Scientist: The target is sorbitol-6-phosphate 2-dehydrogenase from Enterobacteriaceae, with this sequence: MDQATKWLDLSGKVVIVTGGSMGLGEKMVENLHANGATVVYADLSPNQTFSQCDDITFIKCDVTDKKKLKT

The starting antibody Fv, numbered sequentially along each of its heavy (HC) and light (LC) chains, is: VH: EVKLVESGGGLVQPGGSRKLSCAASGFTFSGWNMAWVRQAPGKGPEWVAFIKYNGSNKYYADTVTGRFTISRENAKNTLYLEMSSLRSEDTAMYYCARTSIIRGYRVRIDYWGQGTSVTVSS VL: DVVMTQTPLSLPVSLGDQASISCRSSQSLTSSNGINFLHWYLQKPGQSPKLLIYKGSKRASGVPDRFSGSGSGTDFTLKISRVEAEDLGVYFCSQSYELPYTFGGGTKLEIK

Co-folded model of the target and the binder:
């Protein structure tokens, strides 16, 4: 688990991350959540680790498909 | 059902080495952060080492840093603790632990194994 | 390191009594968004610890509702409304607010 920095306080914020299941997006979800955010992430399949968190929510979405993102 | 089964303990002389294993089943091992926690007789538990689900980040207690190495083989559903330069104060029951994330690095232990005993004595 | 102090060290009770166990930390365990990073474990004789309560007050799966947790900041309490024989063992509180994560020294619940 990453040791997230504590000088950002995102308590009460809701943040949306596209492509959040792996890679850079995964790191963004982890860091935002560690600093207090409620995170909604969109990807083709969920990150199993994030399912452990009450305030990280997965939305299934092909983030490269504009038609799906508008619905 | 979640199962965590430790092995590899036993009696060892000071300065010796041991490698502990933890066989995991009943959950998707590769999605879970894992830890080793030890408990000396009559004492409260002590966190020893922690490893991120993909093996990318590790944490060690100051009391074991430089002597112990945590690792995992996700393809084998197995967690390891390599212990070297063992001292009498390392004598404890060693537990494999599954952790759930609360926020970032802040976790809780949601399952403990049955433990494997390590006794360091001359 | 965050020091976790449990009282009492030993708690003899009769079956059916209410039991109350205190855990005090050397610094606040409550985050700015109100999360309590305080957890309770029960270690029955001859067994490994098991999670009872997390985040100060949330019962783990399968834990009977006679167990309840309360508190915030530096003061936390575990209550058992009606003690049963299977509740015997050592109760540990634990903090995961600041590394290194630490445990209390334990409270032994004994049936009179």
């Amino acid at each position: 688990m990453d040791q997230a920095t504590k000088w950002l306080d995102l308590s009460g914020k809701v943040v949306i991350v596209t492509g959040g299941s792996m890679g850079l997006g995964e790191k963004m979800v982890e860091n935002l959540h560690a600093n207090g955010a409620t995170v909604v992430y969109a990807d083709l399949s969920p990150n199993q680790t994030f399912s452990q968190c009450d305030d990280i929510t997965f939305i299934k979405c092909d983030v490269t498909d504009k038609k799906k993102l508008k619905t | 059902e979640v199962k965590l089964v430790e092995s590899g303990g036993g009696l060892v002389q000071p300065g010796g080495s041991r490698k502990l294993s933890c066989a995991a089943s009943g959950f998707t091992f590769s999605g879970w952060n894992m830890a080793w926690v030890r408990q000396a007789p009559g004492k409260g538990p002590e966190w020893v080492a922690f490893i991120k689900y993909n093996g990318s980040n590790k944490y060690y207690a100051d009391t074991v840093t430089g002597r112990f190495t945590i690792s995992r083989e996700n393809a084998k559903n197995t967690l390891y603790l390599e212990m070297s330069s063992l001292r009498s104060e390392d004598t404890a029951m060693y537990y494999c632990a599954r952790t759930s994330i609360i926020r970032g690095y802040r976790v809780r232990i949601d399952y403990w194994g049955q433990g494997t005993s390590v006794t360091v004595s001359s | 390191d965050v020091v976790m102090t449990q009282t009492p060290l030993s708690l003899p009770v009769s079956l059916g009594d209410q039991a109350s166990i205190s855990c005090r930390s050397s610094q606040s365990l409550t985050s700015s968004n109100g999360i309590n990073f305080l957890h309770w474990y029960l270690q029955k004789p001859g067994q490994s610890p098991k999670l009872l309560i997390y985040k100060g007050s949330k019962r783990a799966s399968g834990v009977p509702d006679r167990f309840s947790g309360s508190g915030s900041g530096t003061d936390f309490t575990l209550k058992i409304s009606r003690v049963e024989a299977e509740d015997l063992g050592v109760y540990f509180c634990s903090q995961s607010y600041e590394l290194p994560y630490t445990f209390g020294g334990g409270t032994k619940l004994e049936i009179k």

Colleague: Every structure and binding effect here is a model's prediction, with no assay behind it.

Scientist: What would you expect from HC G31S?

Colleague: Roughly unchanged binding. Ser31 keeps the glycine's backbone hydrogen bonds to target Thr49 and Gln52 and adds contact with Gln48. But the pose shifts, HC Arg103 loses a hydrogen bond to target His33, and HC Tyr105 leaves target Met1. Gains and losses may cancel, and the starting design remains our reference.

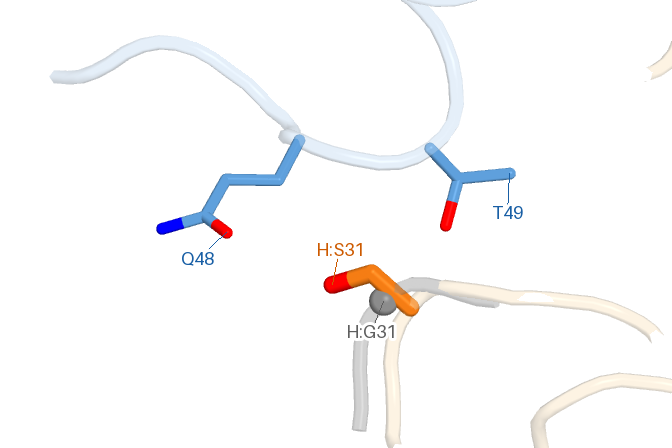
HC G31S near target Gln48 and Thr49, with the old side chain gray, the new one orange and target residues blue. Here and below, any dashes link polar atoms that lie close in one sampled model; a bond that most other predictions lack is treated as absent in the text.

Scientist: How do HC K52N and I101Y together change affinity?

Colleague: They probably lower it. Lys52 forms a salt bridge with target Glu30, though close to the like-charged Lys27. Ile101 rests against target Cys53, its backbone hydrogen-bonding to Gln52. The variant cannot be placed reliably, so either replacement could be responsible.

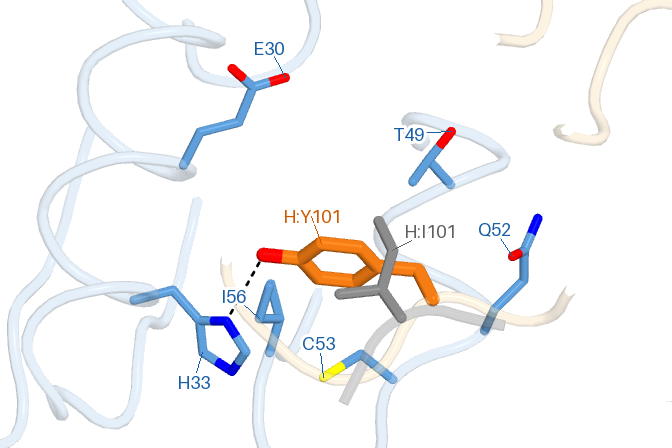
HC I101Y with target Glu30, His33, Thr49, Gln52 and Cys53.

Scientist: How should HC N33Y with F50A rank?

Colleague: Below the reference in predicted binding. Asn33 has no consistent contact, while Phe50 lies against target Met1. Alanine removes that hydrophobic surface and tyrosine adds bulk, but with the variant's pose uncertain, neither can be singled out.

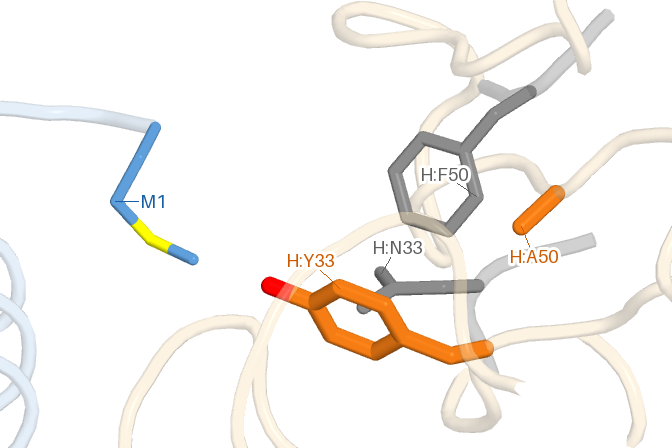
HC N33Y and F50A with target Met1.

Scientist: Are HC I101S and R103S worth making?

Colleague: Probably not; binding is predicted to fall, and no dependable pose emerges. Arg103 forms a salt bridge with target Asp55, lies against His33 and Gly36, and hydrogen-bonds to His33 and the Ala37 backbone. Serine lacks that reach and charge, and is also a poor substitute for Ile101's nonpolar bulk.

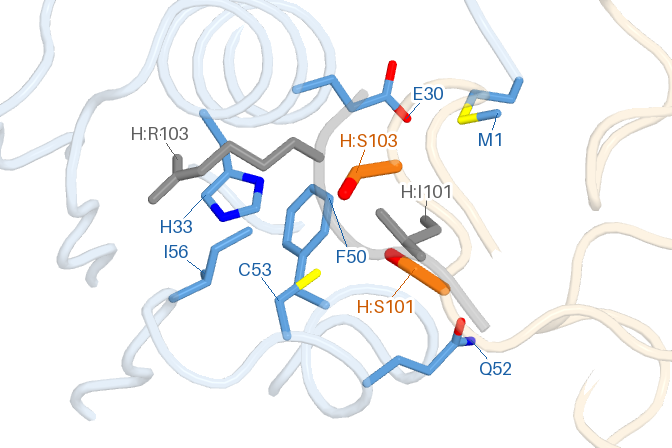
HC I101S and R103S, overlaid on the reference pose, with target His33, Gln52 and Cys53.

Scientist: What would you expect from HC N57W with Y105D?

Colleague: Weaker binding, likely. Asn57 only grazes target Lys27, and Tyr105 rests on Met1. Swapping a ring for a carboxylate could spoil that contact, or tryptophan could crowd the edge. The variant's placement is too doubtful to say.

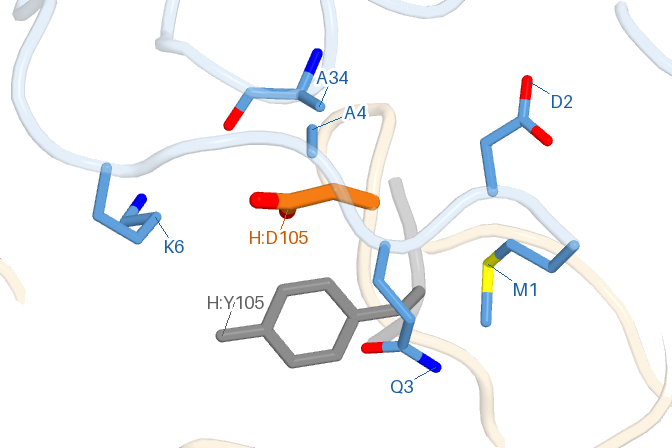
HC Y105D, overlaid on the reference pose, near target Met1 and Lys6.

Scientist: How do HC T99E and R103K affect affinity?

Colleague: They probably reduce it, leaving no trustworthy pose. Lysine keeps the charge facing target Asp55, but lacks arginine's flat guanidinium group, which can donate hydrogen bonds in several directions. Glutamate also adds charge where Thr99 just brushes target Gln52, so the cause is ambiguous.

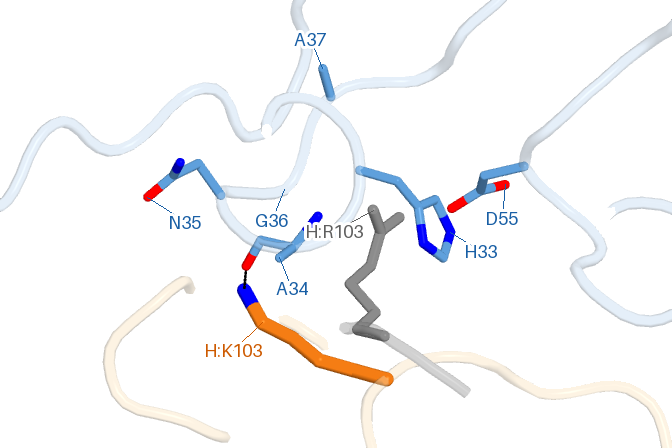
HC R103K with target His33, Gly36, Ala37 and Asp55.

Scientist: Where does HC R103Y alone rank?

Colleague: Below the reference, by prediction, and without a settled pose. This variant isolates position 103. A ring could lie against target His33, but cannot form the salt bridge to Asp55 or copy arginine's hydrogen bonds. I infer that those polar contacts help anchor the loop.

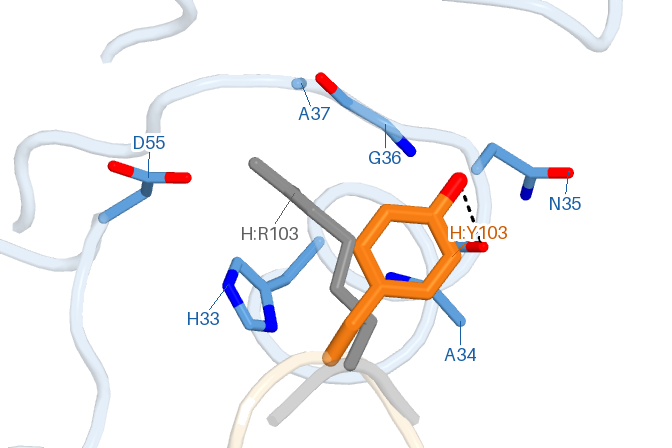
HC R103Y with target His33, Gly36, Ala37 and Asp55.

Scientist: Is HC N57E with I102P worth it?

Colleague: Probably not; binding is predicted to drop. Asn57 and Ile102 only skim target Lys27 and His33, respectively, and the variant has no clear pose, so contacts explain little. Proline removes a backbone hydrogen-bond donor and might distort CDR-H3 between Ile101 and Arg103.

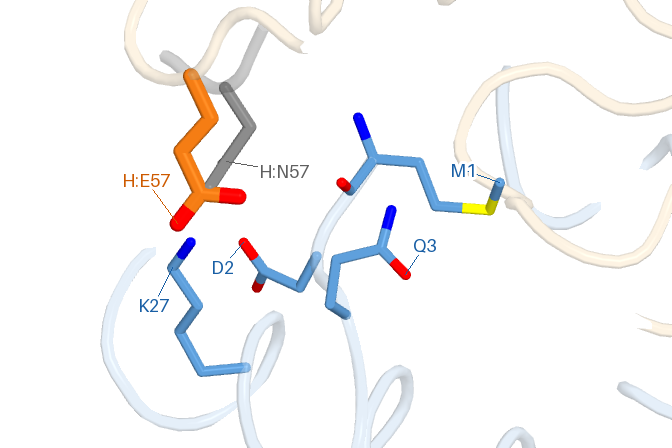
HC N57E, overlaid on the reference pose, near target Met1 and Lys27.

Scientist: What would you expect from HC R103S with G104S?

Colleague: Likely weaker binding, with the placement unresolved. Losing Arg103's hold on target His33, Ala37 and Asp55 could be enough. Gly104 lightly touches target His33 and Ala34, and serine might restrict the backbone there, but its effect is not isolated.

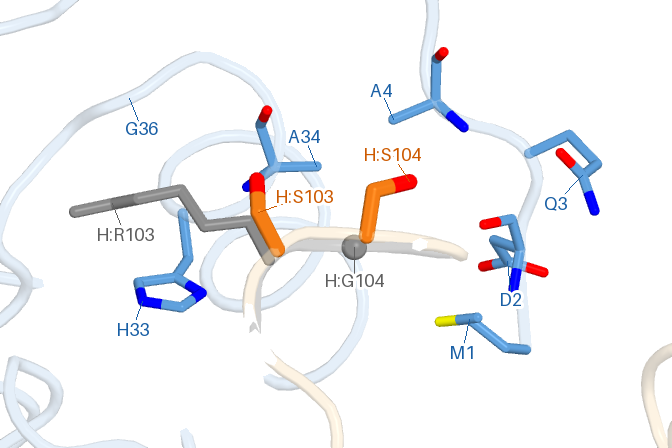
HC R103S and G104S, overlaid on the reference pose, near target His33, Ala34 and Gly36.

Scientist: What do HC N57D and S100D do to affinity?

Colleague: They probably lower it. The original side chains make only glancing contact, Asn57 with target Lys27 and Ser100 with Gln52. The variant has no reliable pose, though added negative charge may be unwelcome in a loop that approaches target Asp54 and Asp55.

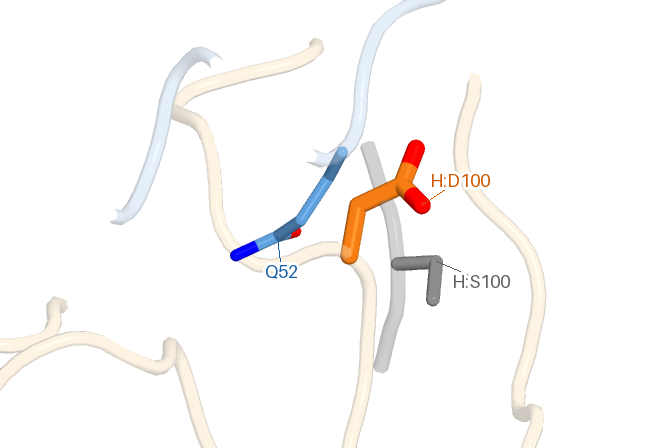
HC S100D, overlaid on the reference pose, beside target Gln52.

Scientist: How should HC K52R rank?

Colleague: Above the reference in predicted binding, so it becomes the new reference. Arg52 itself holds no steady contact, giving up both the salt bridge to target Glu30 and the closeness to Lys27. The pose shifts: HC Trp32 gains contact with target Ser51, the HC Asn33 backbone hydrogen-bonds to Gln52, and HC Ile101 now bonds to Gln52 backbone to backbone. HC Tyr105 leaves target Met1. The benefit seems to come indirectly, from this reseating.

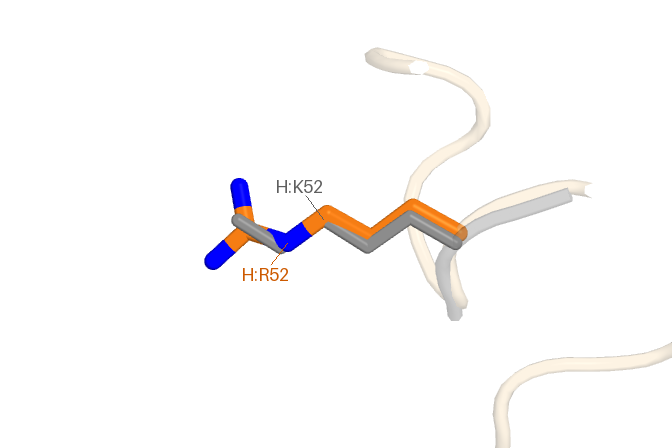
HC K52R, with the old binder overlaid on the new pose and no target residue close enough to draw.

Scientist: Would HC S100Y with I102A be worthwhile?

Colleague: Probably not; binding is predicted to fall sharply, with no credible pose. Ser100 grazes target Gln52, and Ile102 grazes His33 and Asp54. Such light contacts don't explain so large a loss. Perhaps the ring fits badly, or alanine leaves the loop less supported.

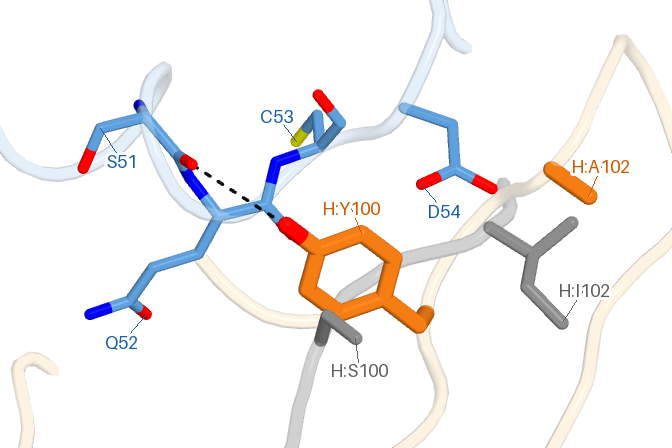
HC S100Y and I102A with target Ser51, Gln52, Cys53 and Asp54.

Scientist: What would you expect from HC I101F with LC K55Y?

Colleague: Much weaker binding, likely, and an uncertain placement. Ile101 fits against target Gln52 and Cys53 and pairs its backbone with those of Gln52 and Asp54. LC Lys55 forms salt bridges with target Asp54 and Asp55. Phenylalanine may disturb the fit while tyrosine removes the charge, and their effects cannot be separated.

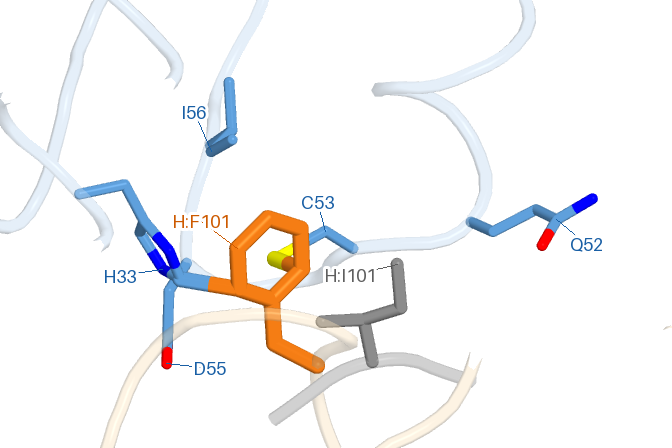
HC I101F with target His33, Gln52, Cys53 and Asp55.

Scientist: How do HC S100R and LC Y54M change affinity?

Colleague: They probably raise it, and both enter the reference. Where serine only brushed target Gln52, Arg100 lies along it, hydrogen-bonds to the Ser51 and Cys53 backbones, and forms a salt bridge with Asp54. A long, positive donor suits this acidic loop. LC Met54, in the framework, loses tyrosine's faint contact with target Asp54, and LC Lys55 loses its bridge to Asp55. The contacts point to arginine, though the replacements arrive together.

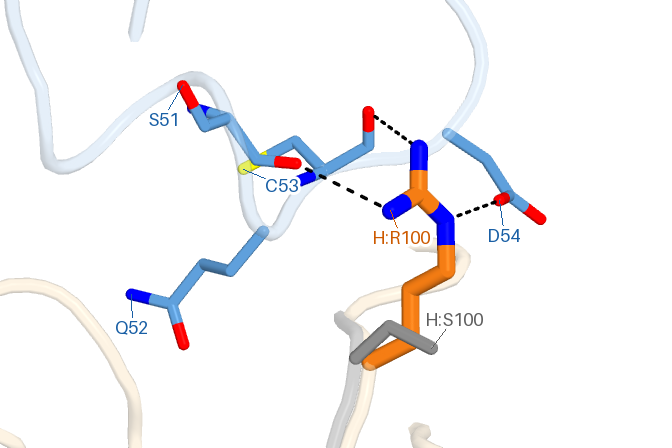
HC S100R with target Ser51, Gln52, Cys53 and Asp54.

Scientist: Where does HC W32S rank?

Colleague: Below the reference, as modelled. Tryptophan covers target Ser51 and Gln52, whereas serine scarcely reaches Gln52. HC Arg103 also loses its hydrogen bond to the target His33 backbone. The broad ring appears to supply useful packing, even against polar residues.

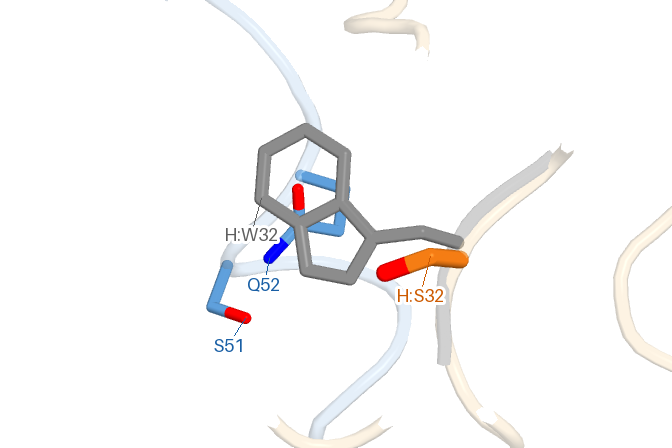
HC W32S with target Ser51 and Gln52.

Scientist: Is HC G31S with LC N33G worth it?

Colleague: Probably, yes. A gain in binding is predicted, and both join the reference. Ser31 keeps the backbone hydrogen bond to target Gln52 and adds packing against Gln48 and Thr49. LC Gly33 gives up asparagine's hydrogen bond and most of its contact with target Ser11, while LC Ser32 gains a hydrogen bond to Asp9. HC Arg103 loses its bond to the target His33 backbone. G31S alone was neutral in the starting design, so the gain may depend on N33G or on the other replacements now present.

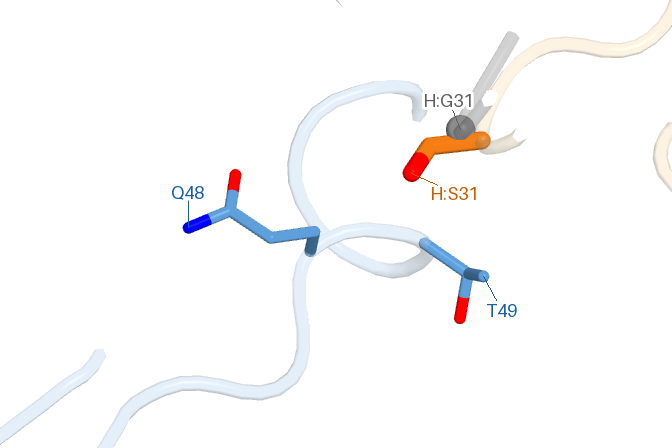
HC G31S with target Gln48 and Thr49.

Scientist: What would you expect from HC T28D with LC M54Y?

Colleague: About the same binding, so the reference stays. Asp28 just reaches target Gln48, where threonine had no lasting contact. The restored LC Tyr54, like methionine, makes no steady contact, though LC Lys55 regains its bridge to target Asp55. This supports Arg100, more than Met54, as the source of their joint gain.

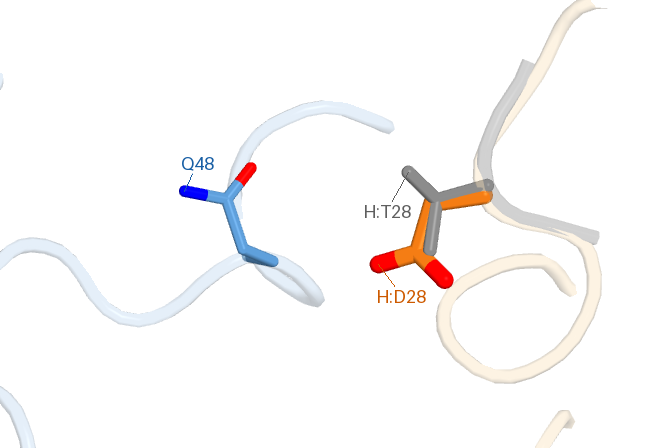
HC T28D beside target Gln48.

Scientist: How do HC T28D and R52K change affinity?

Colleague: They probably leave it unchanged, and neither is kept. Asp28 again skims target Gln48. Arg52 only brushes target Glu30, and lysine has no stable contact. Arginine's earlier advantage may matter less now that other contacts hold the pose, although Asp28 could mask a difference.

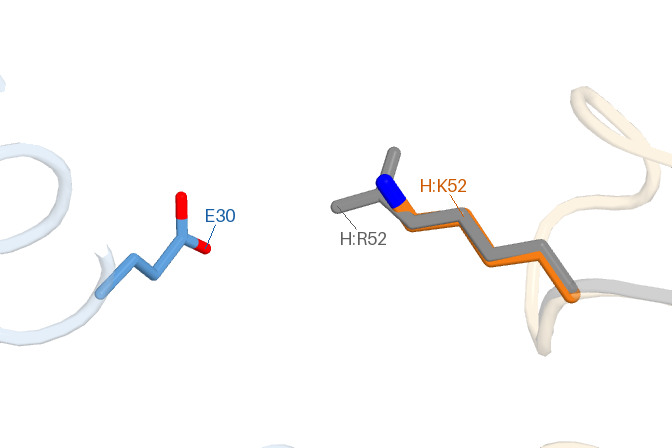
HC R52K with target Glu30.

Scientist: Which design comes out best overall?

Colleague: The one with HC G31S, K52R and S100R, plus LC N33G and Y54M. It is predicted to bind far better than the start, with moderate confidence in the modelled interface. Its sequence is: VH: EVKLVESGGGLVQPGGSRKLSCAASGFTFSSWNMAWVRQAPGKGPEWVAFIRYNGSNKYYADTVTGRFTISRENAKNTLYLEMSSLRSEDTAMYYCARTRIIRGYRVRIDYWGQGTSVTVSS VL: DVVMTQTPLSLPVSLGDQASISCRSSQSLTSSGGINFLHWYLQKPGQSPKLLIMKGSKRASGVPDRFSGSGSGTDFTLKISRVEAEDLGVYFCSQSYELPYTFGGGTKLEIK

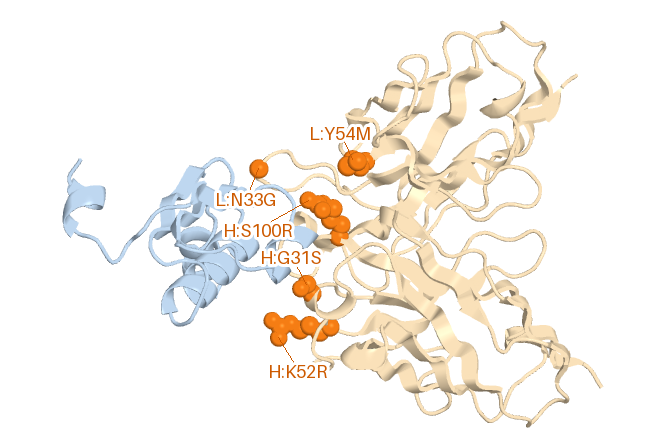
The final complex, with the target pale blue, the binder pale orange and the side chains that differ from the start as orange spheres.

Scientist: What does this target want from a binder?

Colleague: The predictions favor positive charge and hydrogen-bond donors around its stretch from Ser51 to Asp55. HC Arg100, HC Arg108 and LC Lys55 pair with target Asp54. HC Arg103 pairs with target Asp55, lies against His33 and bonds to the Gly36 and Ala37 backbones; every variant replacing it ranks lower.

They also favor a close fit around target Gln52, with a broad aromatic at HC 32, isoleucine at HC 101, and backbone hydrogen bonds from HC 31, 33 and 101. At the edges, HC Ser31 and Tyr53 meet target Thr49, and LC Ser32 bonds to Asp9.

Avoid shrinking HC Trp32 or exchanging HC Arg103. On the weaker evidence of paired replacements, also avoid aromatics at HC 100 and 101, acidic residues at HC 99 and 100, proline or alanine at HC 102, and losing the charge of LC Lys55.